Mutating a minibinder against an enoyl-CoA hydratase-related protein

A phenylalanine sits on a strand near the start of the target chain, and the starting binder gathers aromatic and aliphatic side chains around its ring. The target is an enoyl-CoA hydratase-related protein from Pseudomonadota, and the binder has 67 residues. All structures and binding outcomes here are computed, and none has been checked by experiment.

Target sequence: VSARNAVFVMAYSNVALSPDGGGSWSLAQALPRQIATEILMCGDRMNAERLHTLGLINRIAEPGQVLDTALALAEQLNARAPNVLASIKDLLAEAPHNSLTQHLGHERDHFVKNLHHANGGAGITAFLEKRTPRYE

Starting binder: SKPYIVVFDPDKTIAELADRVDAANKRAADNGIEIVYVGPEDDDDDEYFASVELDDGFTFNFLLGRQ

Computed backbone of the complex, before any changes:
């Protein structure tokens, strides 16, 4: 979540440095190569709207509403099954390093684990009973 | 690993929001969510160096400022 008035600069090339901390790897994974190249080579000022259009930011909020917007998103996630959210995050993080066959194995392992979790099926049961689910 | 929400607000210092961020993280801790605030240390900074460390060990380093 970013304030609308935030400005971002990948400033490495502006001071004759190359990226560190995995910045070039992360941008290459997240963006078309020509866009990641421009960001790193030109070092231009980028507004929050630009980053949102590129898919690097999920939400833009007005100044003074940024933390409240983040809390609303946190509350939405808090209503979900924590074991499932953890699995989704882990699966997405490892996907760039896996072949499809390897990743299908990891998906199966997470699916079976979550199916046998205490939260397994609680959402479907709550839906059929027309109530809000509660997860552990 | 737990979900996290990264917040970029150039108009609020870390000190100004520390209690709200700590309270939000205490509320979120029961559900395994973390809020990571990225903002200036001082009111007077027009642009400041920002570093965001993600769970995968990746670090983003950039200048954060306001329009």
């Amino acid at each position: 979540v970013s304030a609308r008035n935030a400005v971002f600069v990948m400033a490495y090339s502006n001071v004759a440095l190359s990226p560190d901390g995995g910045g070039s790897w992360s941008l290459a994974q997240a963006l078309p190569r020509q866009i990641a190249t421009e960001i790193l080579m030109c070092g231009d000022r980028m507004n929050a709207e630009r980053l949102h259009t590129l898919g690097l930011i999920n939400r833009i909020a007005e100044p003074g509403q940024v933390l409240d917007t983040a809390l609303a998103l946190a509350e939405q996630l808090n209503a979900r099954a924590p074991n499932v959210l953890a699995s989704i995050k882990d699966l997405l993080a490892e996907a760039p390093h896996n072949s499809l066959t390897q990743h299908l194995g990891h998906e199966r392992d997470h699916f079976v684990k979550n199916l046998h979790h205490a939260n397994g099926g609680a959402g479907i049961t709550a839906f059929l009973e027309k109530r809000t689910p509660r997860y552990e | 690993s737990k979900p996290y929400i990264v917040v970029f607000d150039p108009d609020k210092t870390i000190a100004e929001l520390a209690d709200r961020v700590d309270a939000a993280n205490k509320r979120a801790a029961d559900n395994g969510i973390e809020i990571v605030y990225v903002g200036p240390e001082d009111d007077d900074d027009d642009e400041y160096f920002a570093s965001v460390e993600l769970d995968d060990g990746f670090t983003f380093n950039f200048l954060l400022g306001r329009q």

The binder's first and fourth strands pair with target strands through backbone hydrogen bonds, bringing binder Phe8, Phe62 and Leu64 against that ring, target Phe8. Its first helix lies along the target helix running through Val66 to Asn78. Mutations are always in the binder, and each round is compared with the parent, the best design so far.

Round 1 is p.Val7Tyr + p.Gly65Met. In the first strand, Val7 rests on target Val66; in the fourth, Gly65 pairs with the backbone of target Val7. Computed binding is about unchanged, and the parent stays. The tyrosine also reaches target Val1, Leu67 and Ala70, and the methionine meets target Val7 and Arg45, but binder Glu47 loses its salt bridge to that arginine. Gains and losses may cancel.

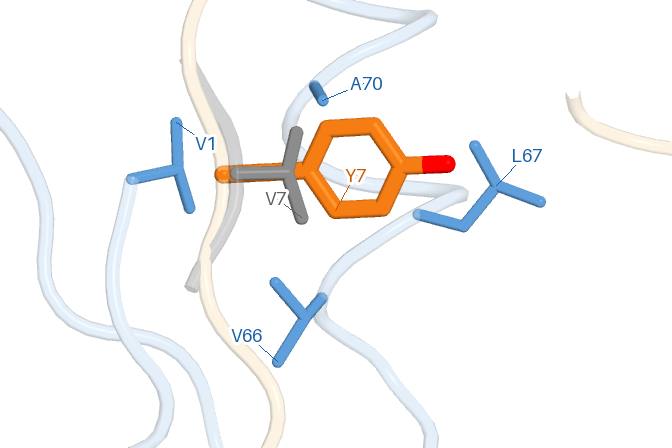
The p.Val7Tyr site, with the old side chain gray, the new one orange, and target Val1, Val66, Leu67 and Ala70 blue. Each close-up shows one of several predicted models, with close polar atoms joined by dashes; some don't hold up in repeat predictions, and the text doesn't count them.

Round 2 tries p.Ala28Ser in the first helix, where alanine only grazes target Asn78. The design ranks higher and becomes the parent. Serine's hydroxyl forms a hydrogen bond with Asn78, so the likely benefit is a polar partner for that amide with little added bulk.

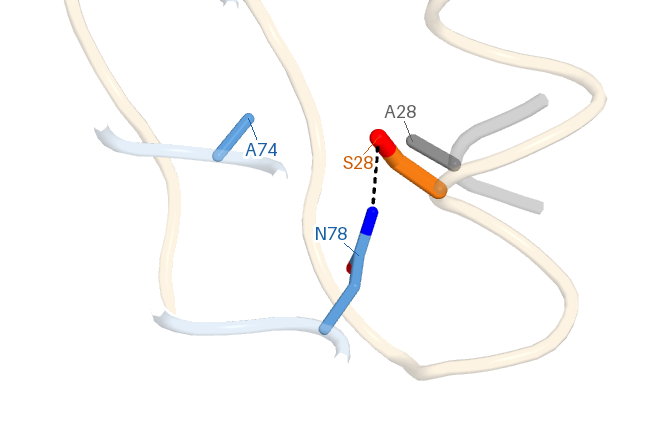
The p.Ala28Ser site with target Ala74 and Asn78.

Round 3 combines p.Lys2Glu + p.Val7Ala. The backbone of Lys2, in the opening loop, bonds to target Lys89, while Val7 now lies against target Ala70. Computed binding goes down. The backbone bond survives, but alanine hardly reaches the target. Lost hydrophobic packing is a plausible cause, though the charge reversal could contribute.

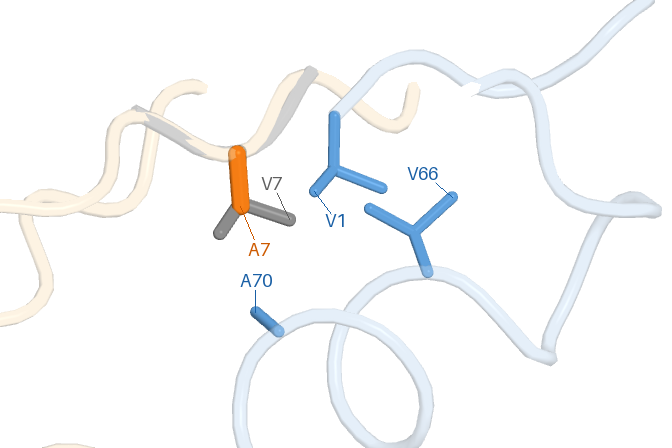
The p.Val7Ala site with target Val1, Val66 and Ala70.

Round 4 makes p.Phe58Thr + p.Phe60Gln in the fourth strand, where the rings touch target Trp25 and Gly23, respectively. This design ranks far lower. The binder cannot be placed reliably, so there are no new contacts to interpret. At least one of these large side chains probably supports the interface or the fold.

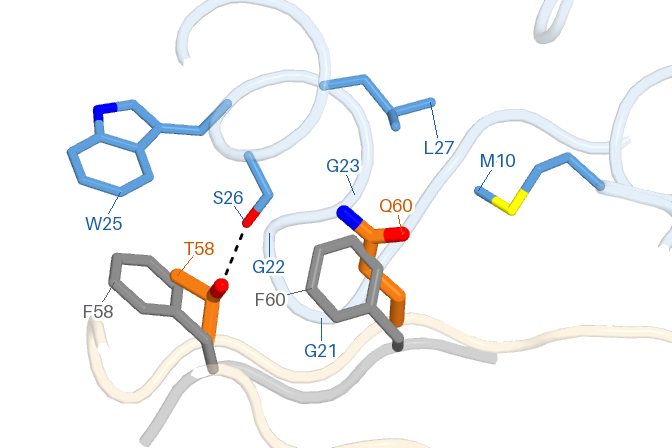
The p.Phe58Thr + p.Phe60Gln sites with target residues including Gly23, Trp25 and Ser26.

Round 5 brings p.Leu63Ile + p.Arg66Lys to the same strand. Leu63 pairs with the backbone of target Val9 and touches target Val9 and Ala11; Arg66 merely brushes target Asn5, Val7 and Arg45. Computed binding goes up, and both mutations are kept. Isoleucine retains the Val9 contacts and lysine stays peripheral, so the contacts do not explain the gain. Isoleucine's preference for strands may help, but neither mutation is tested alone.

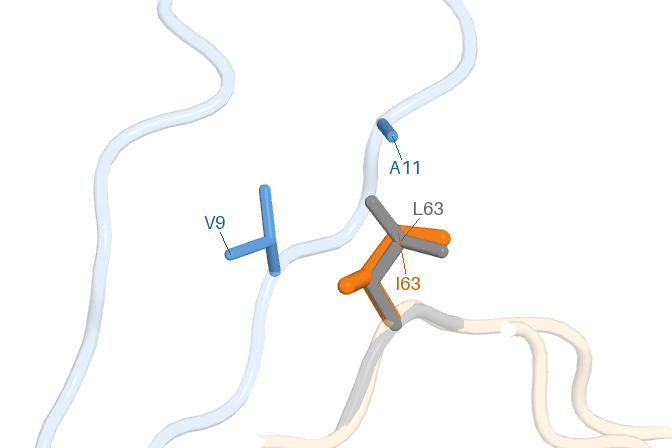
The p.Leu63Ile site with target Val9 and Ala11.

Round 6 is p.Pro3Ile, at the start of the first strand against target Leu85. It ranks higher and is carried forward. Isoleucine touches the same leucine, and binder Asn31 gains a hydrogen bond to target Asn78. Proline lacks a backbone NH and restricts the chain, so isoleucine may make a more regular strand while keeping the contact hydrophobic.

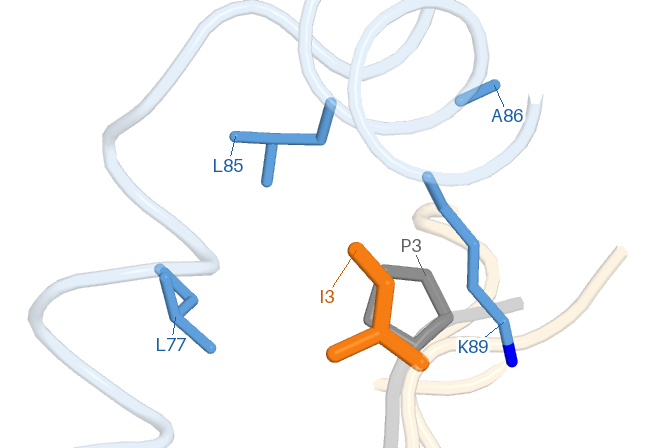
The p.Pro3Ile site with target Leu77, Leu85, Ala86 and Lys89.

Round 7 pairs p.Ser1Gln + p.Phe8His. Ser1 touches target Lys89 and hydrogen-bonds to target Asp90. Binder Phe8 pairs with the backbone of target Val1 and Ala3 and leans on target Ser2 and Phe8. Computed binding drops steeply. Histidine keeps the pairing and the ring contact but loses Ser2, and glutamine loses the Asp90 bond. A more polar ring may suit this hydrophobic cluster poorly, although either mutation could be responsible.

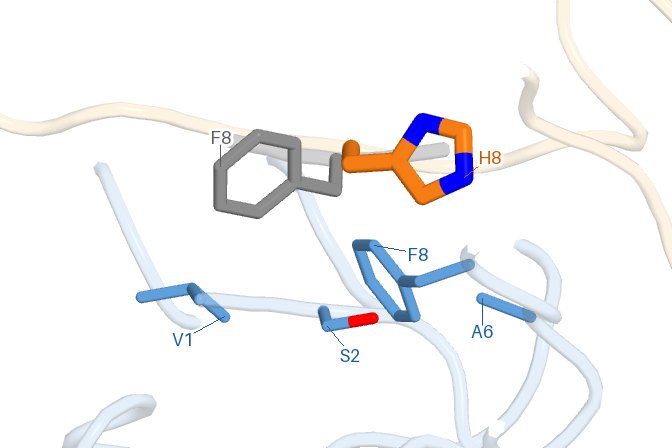
The p.Phe8His site with target Val1, Ser2, Ala6 and Phe8.

Round 8 tests p.Phe62Asp, replacing a fourth-strand ring that sits against target Phe8. The result ranks far below the parent. The binder shifts, aspartate only skims target Ser26, and binder Thr59 loses its backbone bond to target Gly21. A short, charged side chain probably cannot replace the nonpolar surface that covered the target ring.

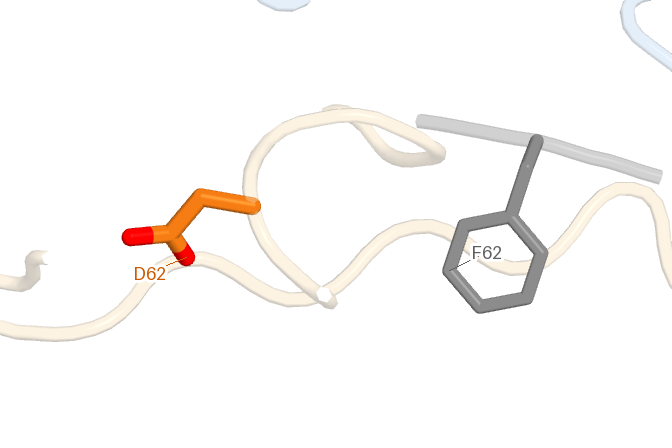
The p.Phe62Asp site, with the old binder laid onto the new pose.

Round 9 is p.Asp9Gly + p.Phe62Glu. First-strand Asp9 contacts target Val66, and Phe62 contacts target Phe8. Computed binding goes down sharply. Both new residues scarcely meet the target. Glycine may loosen the strand, but the agreement with round 8 suggests that trading this ring for an acid is costly even with a longer side chain.

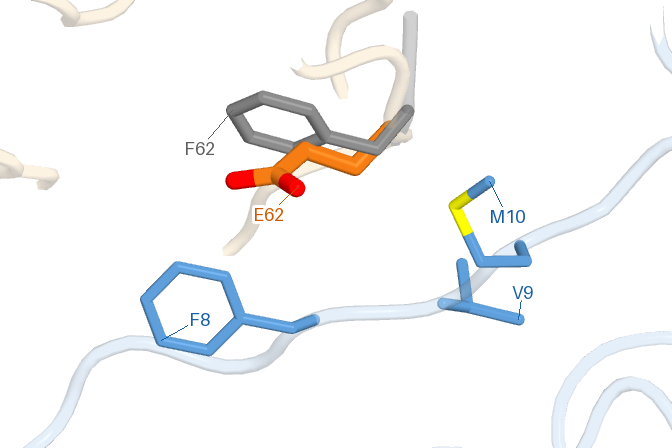
The p.Phe62Glu site with target Phe8, Val9 and Met10.

Round 10 makes p.Arg27Met in the first helix, where arginine has only a glancing contact with target Asn78. The ranking holds about level, and the parent is retained. Methionine is just as marginal, which may be why removing the charge matters little here.

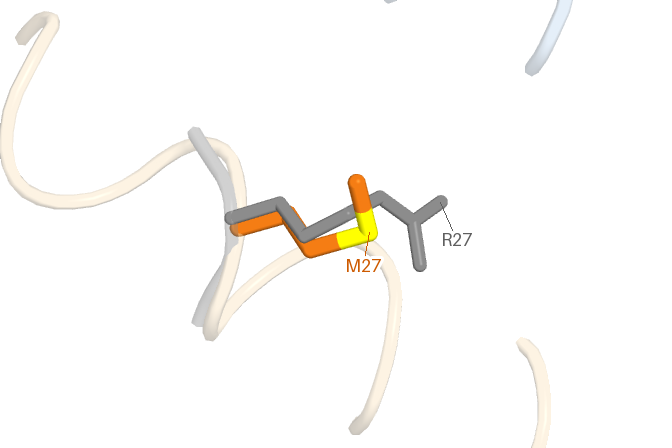
The p.Arg27Met site, with no target residue close enough to draw.

Round 11 combines p.Ser28Arg + p.Glu47Asp. Ser28 hydrogen-bonds to target Asn78, and third-strand Glu47 forms a salt bridge with target Arg45. Computed binding hardly moves, so neither is kept. Aspartate preserves the bridge. The new arginine lies along target Ala74 and Asn78 and pairs with target Glu75, perhaps offsetting the hydrogen bonds to Asn78 lost from binder positions 28 and 31.

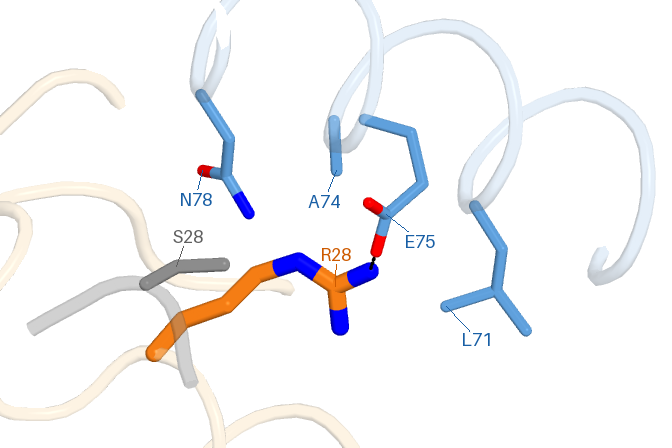
The p.Ser28Arg site with target Leu71, Ala74, Glu75 and Asn78.

Round 12 tries p.Pro10Phe + p.Asn31Asp. Loop residue Pro10 touches target Ala6, while Asn31 in the first helix bonds to target Asn78 and touches target Pro82. The pair ranks much lower. Phenylalanine still meets Ala6, but aspartate loses the Asn78 bond, and binder Asp11 loses its bond to target Asn5. A less rigid loop, the loss of asparagine's hydrogen-bond donor, or both could be responsible.

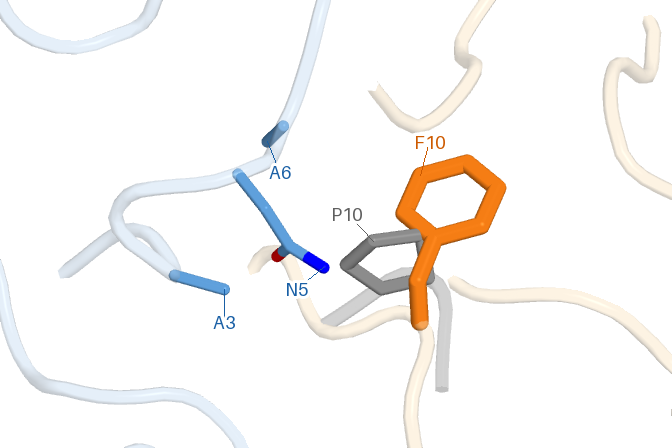
The p.Pro10Phe site with target Ala3, Asn5 and Ala6.

Round 13 is p.Lys2Tyr + p.Asn61Asp. Lys2 bonds through its backbone to target Lys89, and fourth-strand Asn61 hydrogen-bonds to target Asp20. Computed binding falls. Tyrosine keeps the backbone bond, whereas the new aspartate puts a negative charge beside Asp20. Repulsion in place of a hydrogen bond is the likelier cause, though it is not isolated.

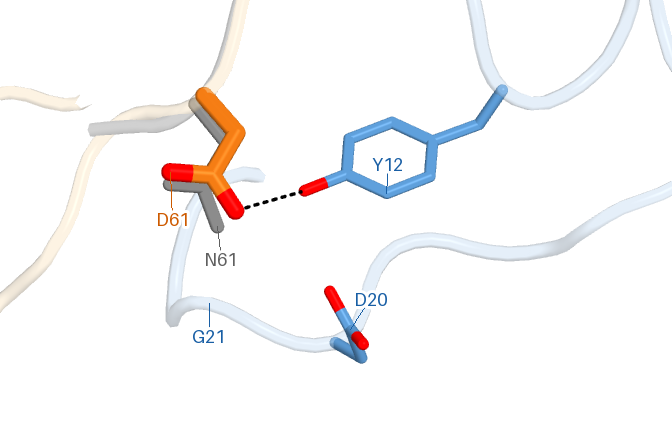
The p.Asn61Asp site with target Tyr12, Asp20 and Gly21.

Round 14 introduces p.Val6Ile + p.Phe58Arg. First-strand Val6 pairs with the backbone of target Val1, and Phe58 rests on target Gly22 and Trp25. The design ranks higher and takes over as parent. Isoleucine keeps the pairing, and arginine lies against Trp25. A positive side chain can interact favorably with an aromatic face, but the gain cannot be assigned to either mutation alone.

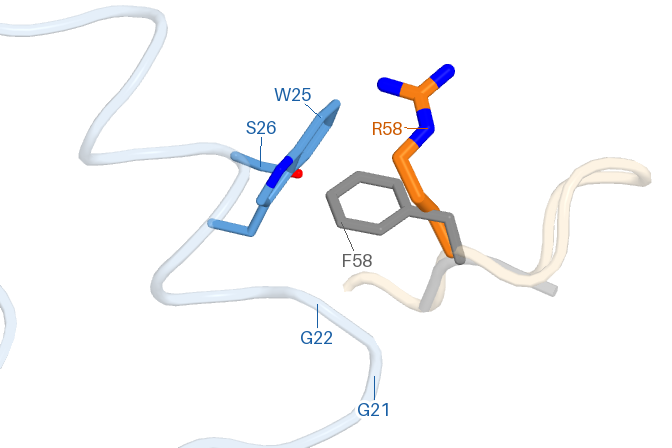
The p.Phe58Arg site with target Gly21, Gly22, Trp25 and Ser26.

Round 15 tests p.Gly65Ser, where glycine pairs with the backbone of target Val7. Computed binding stays about the same, and glycine remains. Serine makes the same backbone bond, as methionine did in round 1, suggesting that this pairing tolerates different side chains.

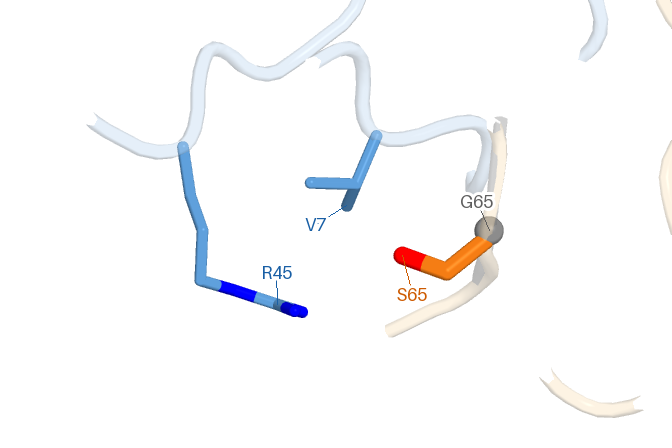
The p.Gly65Ser site with target Val7 and Arg45.

Round 16 makes p.Gln67Arg at the binder's C terminus, which pairs with the backbone of target Asn5 and touches target Val7. It ranks alongside the parent and is not adopted. Arginine adds a salt bridge to target Glu49, a bond to the backbone of target Arg4 and packing against Asn5. At a chain end, the costs of ordering and desolvating a long side chain may cancel such gains.

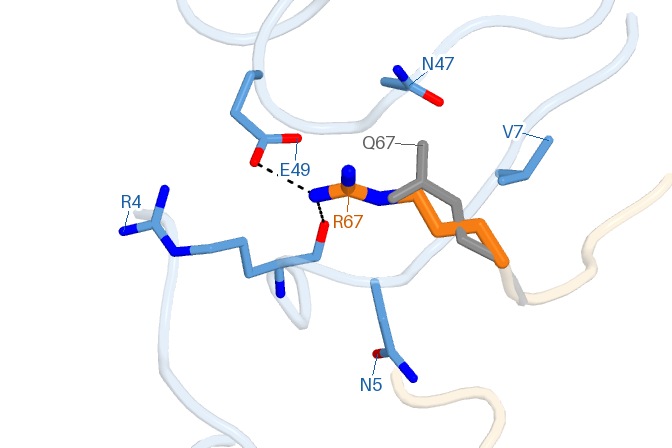
The p.Gln67Arg site with target Arg4, Asn5, Val7, Asn47 and Glu49.

Round 17 is p.Ile5Gln. This first-strand isoleucine nestles among target Ala70, Leu73, Ala74 and Leu77. Computed binding goes down by a wide margin. Glutamine bonds to the backbone of Ala70 but no longer packs against Ala74 or Leu77. The new bond probably cannot repay placing a polar amide on this hydrophobic helix face.

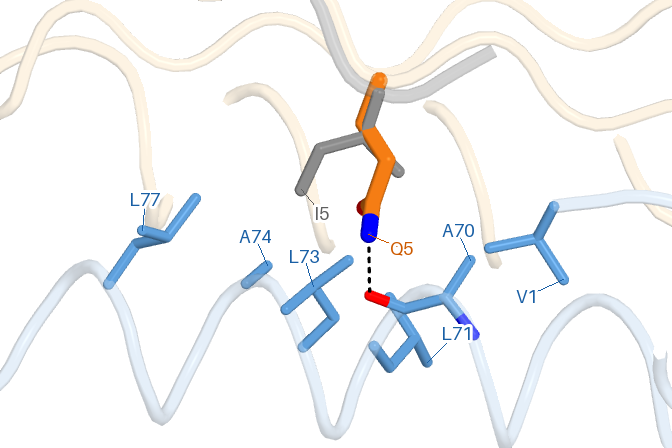
The p.Ile5Gln site with target residues including Ala70, Leu73, Ala74 and Leu77.

Round 18 tries p.Ile6Glu, at a residue that meets the target through backbone pairing with Val1. The design ranks far lower. That pairing persists, and although binder Ile63 loses its packing against target Val9, the local contacts offer no clear explanation. Glutamate may destabilize the strand or the binder's own packing.

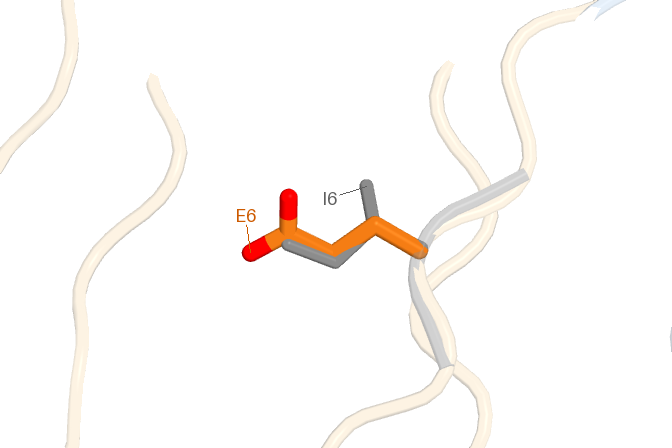
The p.Ile6Glu site, with no target residue near enough to show.

Round 19 combines p.Arg27Asn + p.Arg58Phe. In the current parent, Arg27 forms a salt bridge with target Glu75, and Arg58 lies on target Trp25. Computed binding goes down. The bridge disappears, and phenylalanine settles on target Gly21 and Gly22 instead of the tryptophan. Either loss could matter; round 10 does not settle the question, because Arg27 had no bridge in that parent.

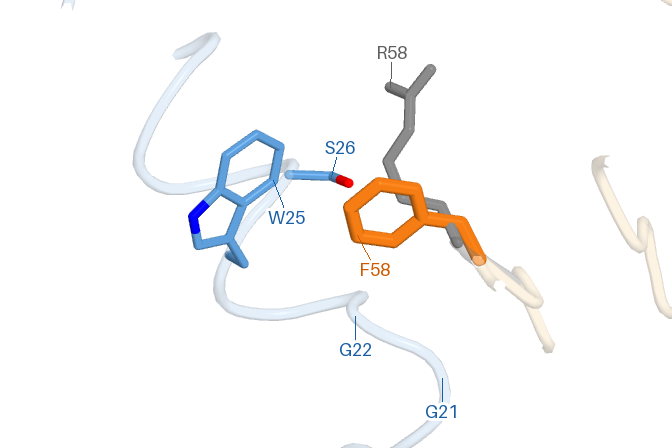
The p.Arg58Phe site with target Gly21, Gly22, Trp25 and Ser26.

The best design is the one from round 14, carrying p.Pro3Ile + p.Val6Ile + p.Ala28Ser + p.Phe58Arg + p.Leu63Ile + p.Arg66Lys. It ranks far higher than the start, and its interface is predicted with confidence.

Final binder: SKIYIIVFDPDKTIAELADRVDAANKRSADNGIEIVYVGPEDDDDDEYFASVELDDGRTFNFILGKQ

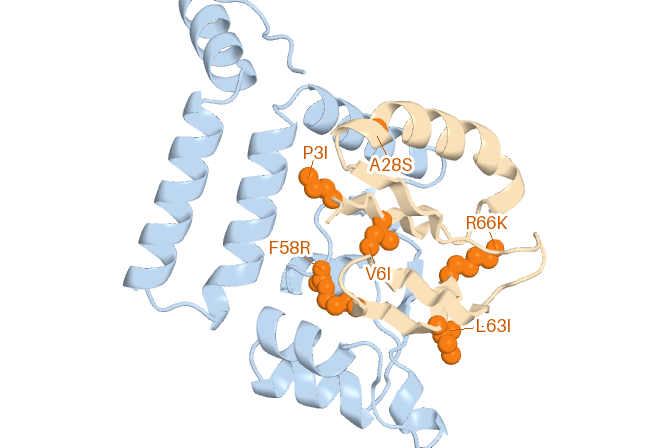
The final complex, with the target pale blue, the binder pale orange and side chains that differ from the start as orange spheres.

Against this target, the predictions favor two binder strands paired with the target backbone and supported by hydrophobic side chains. Binder Ile5 covers the target helix from Ala70 to Leu77, while binder Phe8, Phe62 and Leu64 surround target Phe8. The evidence is cleanest at binder positions 5 and 62, each tested alone. Isoleucine is favored over proline at position 3 and also suits positions 6 and 63, though those two arrived with other mutations.

Around this core, the predictions favor matched partners: binder Ser28 and Asn31 for target Asn78, a neutral amide at binder position 61 for target Tyr12 and Asp20, and possibly arginine at binder position 58 for target Trp25. They disfavor a polar residue at binder position 5 and acids at 6 and 62. Paired mutations also caution against an acid at 61, shrinking position 7, or replacing the rings at 58 and 60 together with smaller polar residues. Extra contacts at binder positions 65 and 67 bring no clear predicted gain, so preserving the paired strands and their hydrophobic packing comes first.